A binder for this site must pack against a small patch of aromatic and aliphatic side chains while coping with the arginines and lysine around it. The target is a terminase gpP N-terminus-related DNA-binding protein from Actinomycetes, possibly a single domain of it, and the binder is a 77-residue minibinder. All structures and binding outcomes here are computed predictions, with no affinity measurements behind them.

Target sequence: MNVSYSREQRREALKVYRRTGSVTKTILLLGYPGRWTLHKWIREAGKPVSKPKRAQRLTHYPFKTKLSAVEMFSKGARPGQIASQLGLRSPMSVYSWVERYRQEGEWGLMSRKERG

Starting binder: SELMRMLRNAIEHFAYVSRQYQRRLNGEADPADSEDDEDMSDEERLARMRRIMRRIFEEILELMRMIIRQRRRENNQ

Structure prediction before any mutation:
Amino acid sequence: MNVSYSREQRREALKVYRRTGSVTKTILLLGYPGRWTLHKWIREAGKPVSKPKRAQRLTHYPFKTKLSAVEMFSKGARPGQIASQLGLRSPMSVYSWVERYRQEGEWGLMSRKERG
Amino acid sequence: SELMRMLRNAIEHFAYVSRQYQRRLNGEADPADSEDDEDMSDEERLARMRRIMRRIFEEILELMRMIIRQRRRENNQ
Repeated sequence: MNVSYSREQRREALKVYRRTGSVTKTILLLGYPGRWTLHKWIREAGKPVSKPKRAQRLTHYPFKTKLSAVEMFSKGARPGQIASQLGLRSPMSVYSWVERYRQEGEWGLMSRKERG
Repeated sequence: SELMRMLRNAIEHFAYVSRQYQRRLNGEADPADSEDDEDMSDEERLARMRRIMRRIFEEILELMRMIIRQRRRENNQ
């Protein structure tokens, strides 16, 4: 897909997106751009373009915690339940670990240090 | 039924990930949680979320097929 869009086209698409709240509806209404192009424009137009690097520390979760999350997910536990029970800051990590486990098994759940 | 419960669960997982995907597109995403994702770009995160959503959607479709097949067997007694 090598179609070039003007600044005015991008601006109009973002305006329509703000009204509809939906990428799909926006494309249906305007007939452009492609879905991934609109996602890109939305991201670029979102929060401030440059952010200072945050000093916030990411959480290191042990391998056993990640494995437990994957096991709970396989038994149908909801993401909020898993996060609460295992002390996760975000339930989204569970879905990431499930995907890694599917691709690489237990190896996908090991940190760089644990592989080592 | 067990299949219907599994289907409801899958739909809920899809809805949750879809909401988080939309929030990240809008610049409203929560801060990163795990060090495993420390150097991942936003593009890579979005791509991973799309893969997760596609896998869940495929599971939903399979569960629907299984439910339809089960009903057809029950009707053919």

At the start, the binder's first helix lies against target Pro91, Met92 and Tyr95, and its second against Met92, Tyr95 and Glu99. An acidic loop between them reaches target Thr59, Lys66 and Arg100. Each step mutates the incumbent, the best design so far, and is compared with it.

## Step 1: Positions 36 and 37

Mutating loop residues Asp36 to Gly and Asp37 to Glu makes predicted binding stronger, and both carry forward. The aspartates formed salt bridges with target Lys66 and Arg100. In the shifted pose, Gly36 hydrogen-bonds backbone to backbone with target Thr59, replacing a similar bond from binder Asp33, and Glu37 hydrogen-bonds to target Ser96. Glycine's flexibility may help the loop settle, but neither mutation is tested alone.

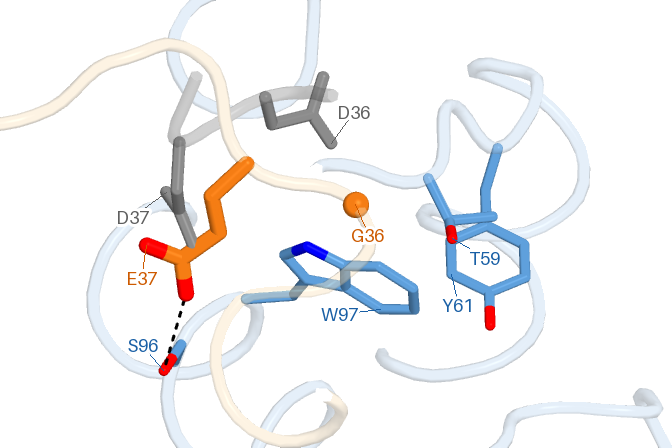
Asp36 to Gly and Asp37 to Glu, with the old binder laid onto the new pose, showing old side chains in gray, new ones in orange and target Thr59, Tyr61, Ser96 and Trp97 in blue. Dashes in these pictures mark polar contacts in a single prediction; the text goes by what most predictions agree on, which may be fewer bonds.

## Step 2: Positions 33 and 34

With Asp33 to Ile and Ser34 to Met in the loop, the variant underperforms badly in silico and is dropped. Asp33 hydrogen-bonded to target Ser90 and lay against Met92, while Ser34 only grazed target Leu58. The variant cannot be placed reliably. Two hydrophobic side chains may suit this polar loop poorly, though their effects cannot be separated.

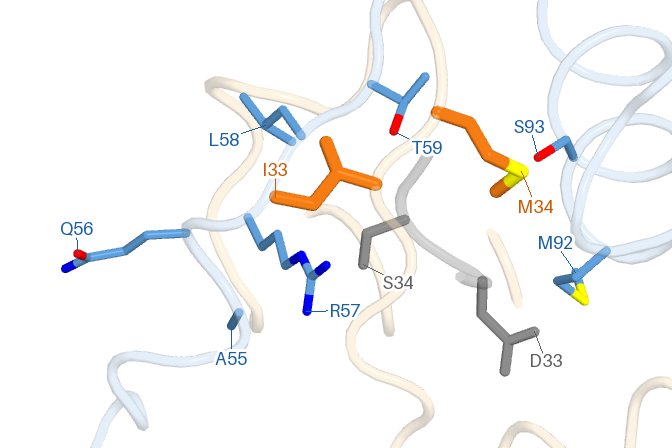
Asp33 to Ile and Ser34 to Met, laid onto the earlier pose, with target Leu58, Met92 and Ser93.

## Step 3: Position 16

Changing Tyr16 to Ile in the first helix makes predicted binding far weaker, so tyrosine stays. Its ring rested against target Pro91, Met92 and Tyr95, and without it the model finds no dependable arrangement. A shorter, branched side chain probably cannot cover this patch as a broad, flat ring does.

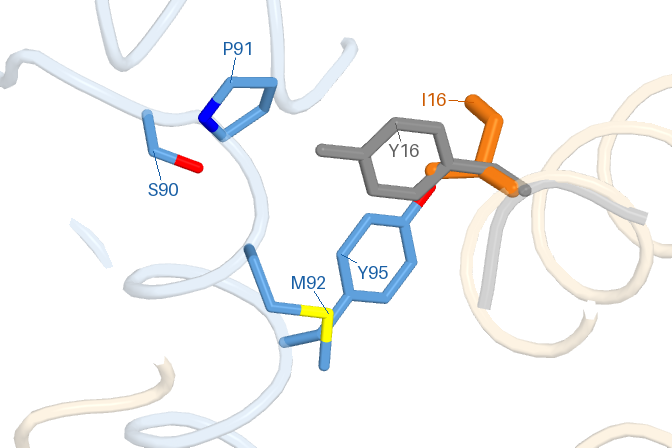
Tyr16 to Ile, laid onto the earlier pose, with target Pro91, Met92 and Tyr95.

## Step 4: Position 13

Replacing His13 with Asp in the first helix comes out ahead in the prediction and gives a new incumbent. Histidine contacted target Phe73, Pro79 and Tyr95. Aspartate gives up Phe73 and Pro79, keeps the hydrogen bond to Tyr95 and adds a salt bridge to target Arg78, which binder Asn9 now also engages. Pairing with the arginine's charge appears to be worth more than the lost packing.

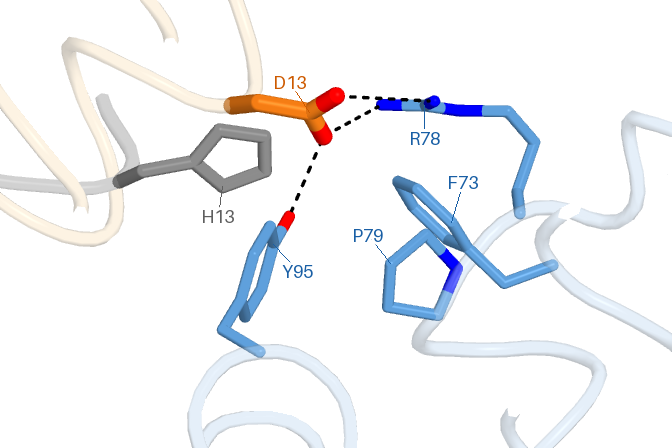
His13 to Asp with target Phe73, Arg78, Pro79 and Tyr95.

## Step 5: Positions 16 and 35

When Tyr16 goes to Arg and loop residue Glu35 to Ser, the modelled interaction gets much weaker, and neither is kept. Tyr16 covered the target's Met92 patch, while Glu35 formed a salt bridge with target Arg89 and a hydrogen bond with Tyr61. No trustworthy pose emerges. Given step 3, loss of the ring could be sufficient, although Ser35 may contribute.

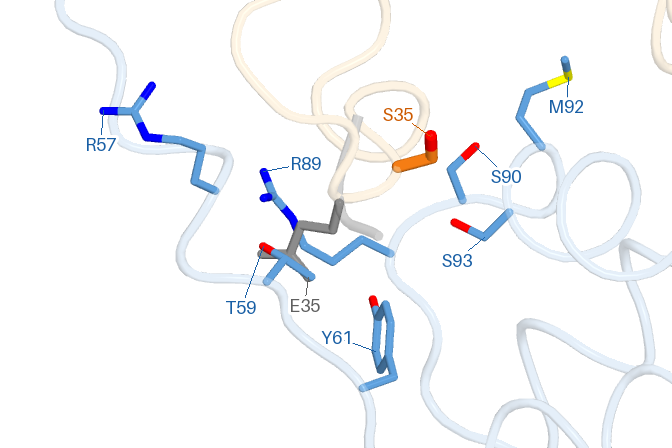
Glu35 to Ser with target Thr59, Tyr61, Arg89 and Ser93.

## Step 6: Positions 33 and 48

Asp33 to Ser, together with Arg48 to Ile in the second helix, leaves predicted binding about the same, and the incumbent stands. Ser33 still touches target Met92 but loses the hydrogen bond to Ser90. Ile48 removes a positive charge near target Arg100 without making a lasting contact, and binder Arg51 now meets target Glu99 and Gln103. The mutations may offset each other, or each may matter little.

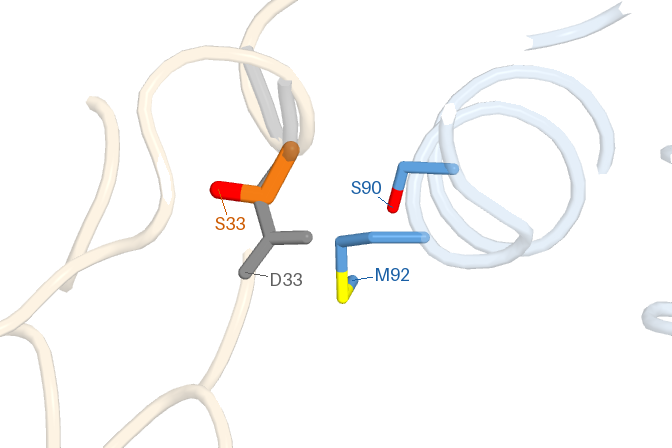
Asp33 to Ser with target Ser90 and Met92, the old binder laid onto the new pose.

## Step 7: Position 37

The loop mutation Glu37 to Gln performs on a par with the incumbent in silico and is not adopted. In the incumbent, Glu37 only brushes target Ser96, Trp97 and Arg100. Glutamine hydrogen-bonds to Ser96, while binder Glu43 loses its salt bridge to target Arg43. A negative charge at position 37 seems dispensable here.

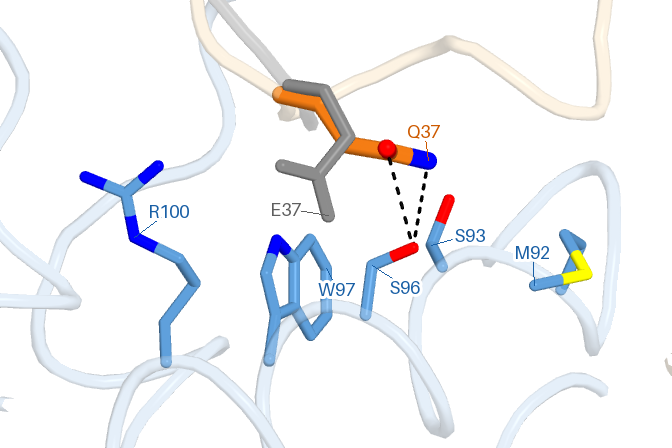
Glu37 to Gln with target Ser96, Trp97 and Arg100.

## Step 8: Position 43

Mutating Glu43 to Tyr in the second helix makes little difference to the prediction, so glutamate remains. The salt bridge to target Arg43 gives way to glancing contact with Gly21 and Ser22. The pose shifts, and binder Leu25 leaves target His39. These peripheral contacts apparently contribute little.

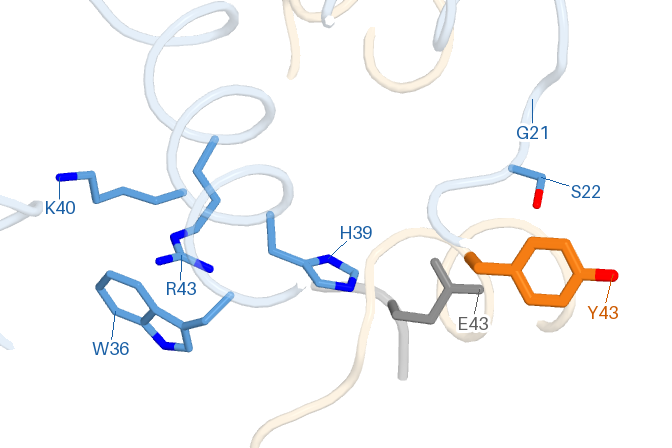
Glu43 to Tyr with target Gly21, Ser22, His39 and Arg43.

## Step 9: Positions 9 and 38

Asn9 to Trp in the first helix, with Glu38 to Gln in the loop, comes out far behind in the prediction and is discarded. Trp9 still lies against target Arg78 but lacks the backbone hydrogen bond seen with asparagine. Gln38 touches target Leu58, whereas glutamate hydrogen-bonded to the backbone of target Arg112. The binder shifts, and its Ala32 and Glu35 lose their packing against target Arg89. Either mutation could be responsible.

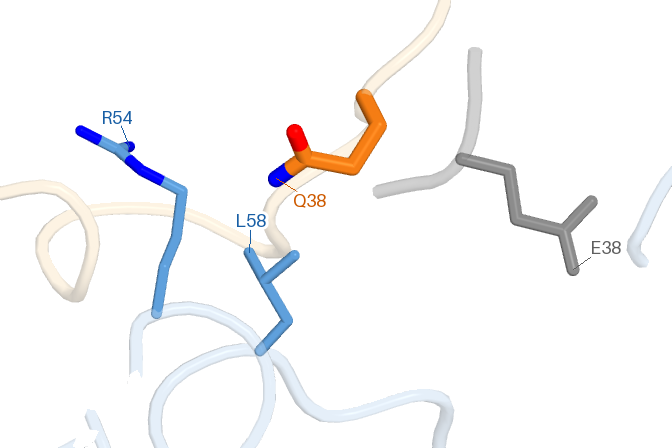
Glu38 to Gln with target Arg54 and Leu58, the old binder laid onto the new pose.

## Step 10: Position 34

With Ser34 changed to Thr, the modelled interaction is essentially unchanged, and serine is retained. Neither residue makes persistent contact with the target, so the added methyl group probably has nothing to engage.

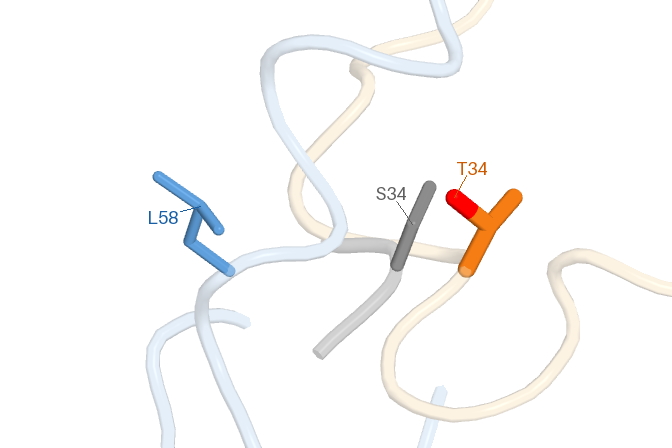
Ser34 to Thr with target Leu58.

## Step 11: Positions 9 and 52

Combining Asn9 to Trp with Ile52 to His in the second helix makes the design far less likely to bind, by the model, and both are rejected. Asn9 engaged target Arg78, and Ile52 sat against target Tyr95 and Glu99. The variant's placement is too uncertain to assign contacts. Trp9 is suspect because it also appears in step 9, but polar histidine may be a poor substitute for isoleucine beside Tyr95.

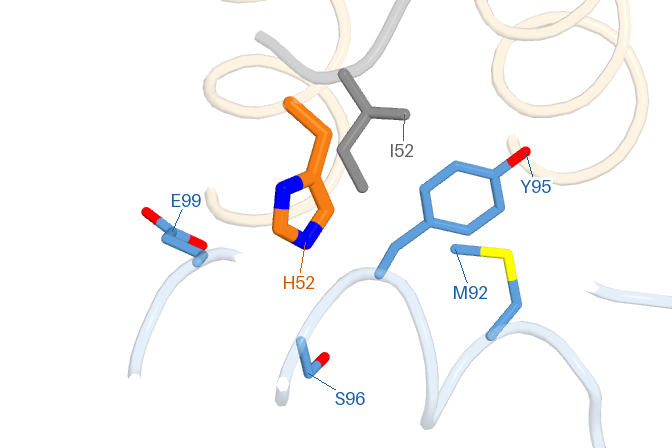
Ile52 to His with target Met92, Tyr95 and Glu99.

## Step 12: Position 12

Changing Glu12 to Tyr in the first helix comes out level in the prediction and is not carried forward. Glutamate formed a salt bridge with target Arg78, whereas tyrosine only skims Arg78 and Tyr95 in a shifted pose. Binder Asp13 may be enough to satisfy that arginine.

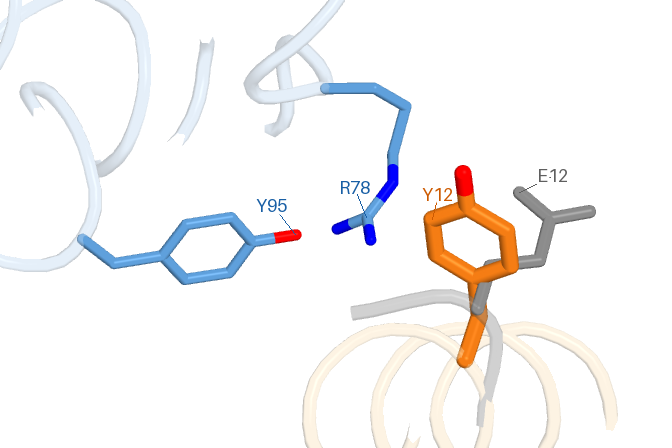
Glu12 to Tyr with target Arg78 and Tyr95.

## Step 13: Position 35

Predicted binding holds roughly steady for Glu35 to Trp, leaving the incumbent in place. Tryptophan gives up the polar links to target Tyr61 and Arg89, keeps the backbone hydrogen bond to Ser93, and lies against Met92, Ser93 and Ser96. Binder Ala32 and Asp33 lose their contacts too. The ring's new packing may compensate for these losses.

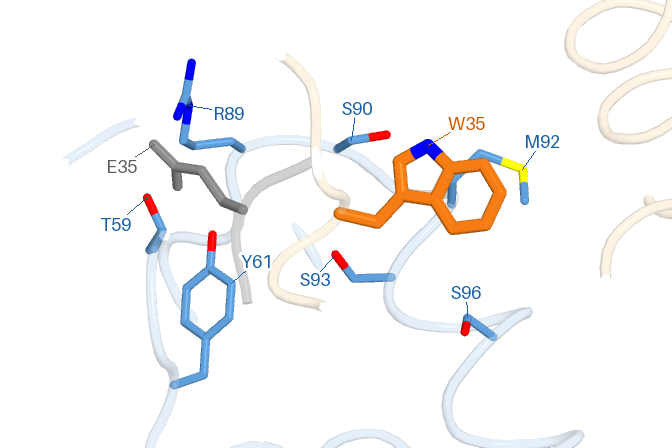
Glu35 to Trp with target Tyr61, Arg89, Met92, Ser93 and Ser96.

## Step 14: Position 48

Arg48 to Leu outperforms the incumbent in silico and replaces it. Arginine held a positive charge close to target Arg100, while leucine nestles against Ser96, Glu99 and Arg100 in a shifted pose. Binder Arg51 gains contact with target Glu99 and Gln103. Step 6 also removed the charge and recruited Arg51, with no net gain, so leucine's own packing plausibly makes the difference. That comparison is imperfect because step 6 also changed Asp33.

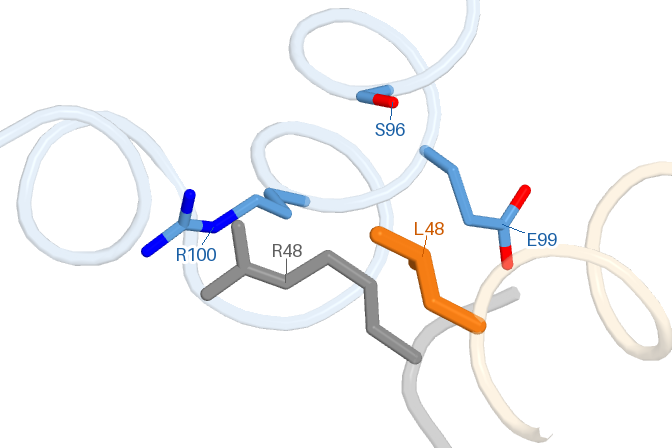
Arg48 to Leu with target Ser96, Glu99 and Arg100.

## Step 15: Position 43

Trimming Glu43 to Ala has no clear effect on predicted binding and is not kept. Glutamate by now only grazes target His39, and alanine makes no regular contact. The pose shifts and binder Met40 reaches target Arg100. As in step 8, position 43 seems to matter little.

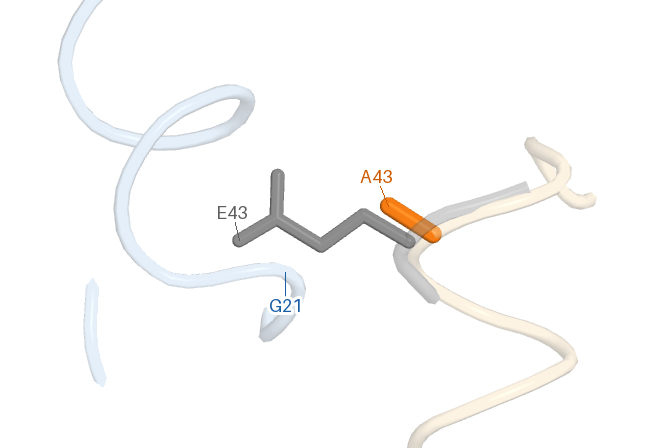
Glu43 to Ala with target Gly21, the old binder laid onto the new pose.

## Step 16: Positions 35 and 36

Glu35 to Asp with Gly36 to Lys ties with the incumbent in silico, and neither is adopted. Asp35 loses the bonds to target Tyr61 and Arg89, and Lys36 loses glycine's backbone bonds to target Thr59 and Lys66. Both now touch the target only lightly. In the shifted pose, binder Glu37 forms a salt bridge with target Lys66, which may compensate in part, but the contacts do not fully explain the tie.

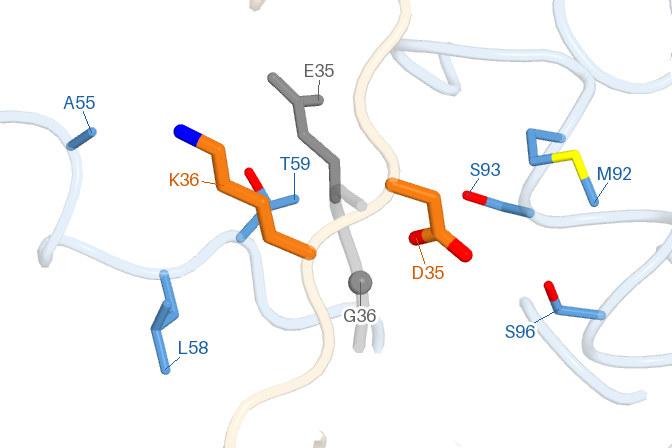
Glu35 to Asp and Gly36 to Lys with target Leu58, Thr59, Ser93 and Ser96, the old binder laid onto the new pose.

## Step 17: Positions 33 and 42

Mutating Asp33 to Glu and Asp42 to Glu leaves the modelled interaction much as it was, and the incumbent stays. Glu33 keeps contact with target Met92 but loses the hydrogen bond to Ser90. Position 42, in the second helix, has no stable contact with either side chain. The pose shifts, and binder Asp39 hydrogen-bonds to the backbone of target Arg112. As in step 6, the Ser90 bond appears expendable.

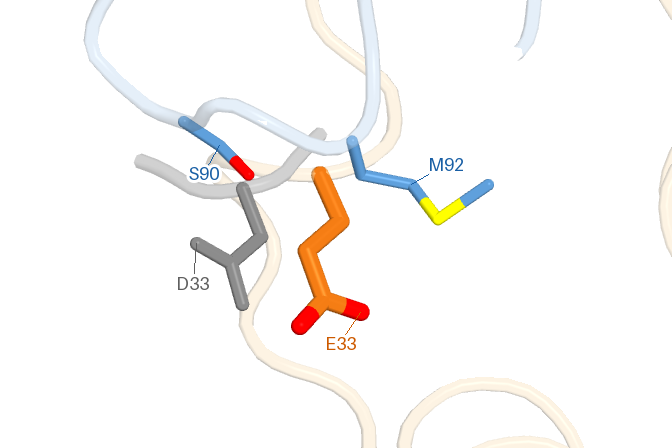
Asp33 to Glu with target Ser90 and Met92.

## What the predictions favor

The best design comes from step 14 and carries His13 to Asp, Asp36 to Gly, Asp37 to Glu and Arg48 to Leu. Its predicted binding is far stronger than that of the starting binder, and its interface is modelled with confidence.

Final binder: SELMRMLRNAIEDFAYVSRQYQRRLNGEADPADSEGEEDMSDEERLALMRRIMRRIFEEILELMRMIIRQRRRENNQ

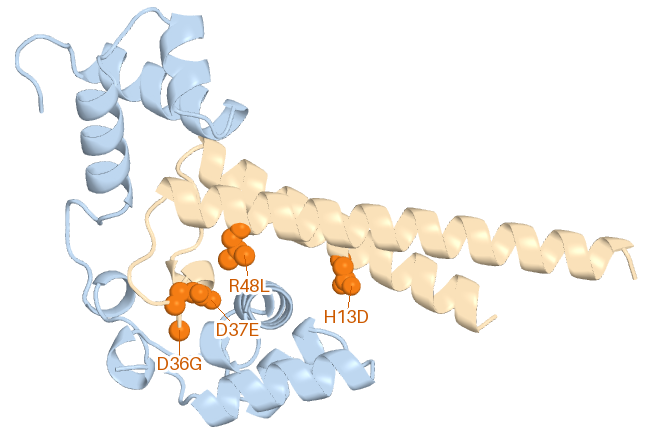
The final complex, with the target in pale blue, the binder in pale orange and side chains that differ from the start as orange spheres.

The predictions favor a nonpolar center over target Pro91, Met92 and Tyr95. Binder Tyr16 has the clearest support, and its aromatic ring is best kept. Val17, Met49 and Ile52 complete that packing, although none is mutated alone. Beside this center, the model prefers aspartate at position 13, pairing with target Arg78 and hydrogen-bonding to Tyr95. At position 48 it prefers leucine, packed against target Ser96, Glu99 and Arg100.

The loop fares better with Gly36 and Glu37 than with the original aspartates, yet it accepts several substitutions and rearranges its contacts. Binder positions 12, 35, 37 and 43 can each give up their charge at little predicted cost, so a modelled salt bridge is not necessarily an important one.

The predictions argue against replacing Tyr16 and against arginine at position 48, next to target Arg100. They also warrant caution with tryptophan at position 9, histidine at 52, glutamine at 38 and a hydrophobic pair at 33 and 34, although the evidence against these comes only from combined mutations.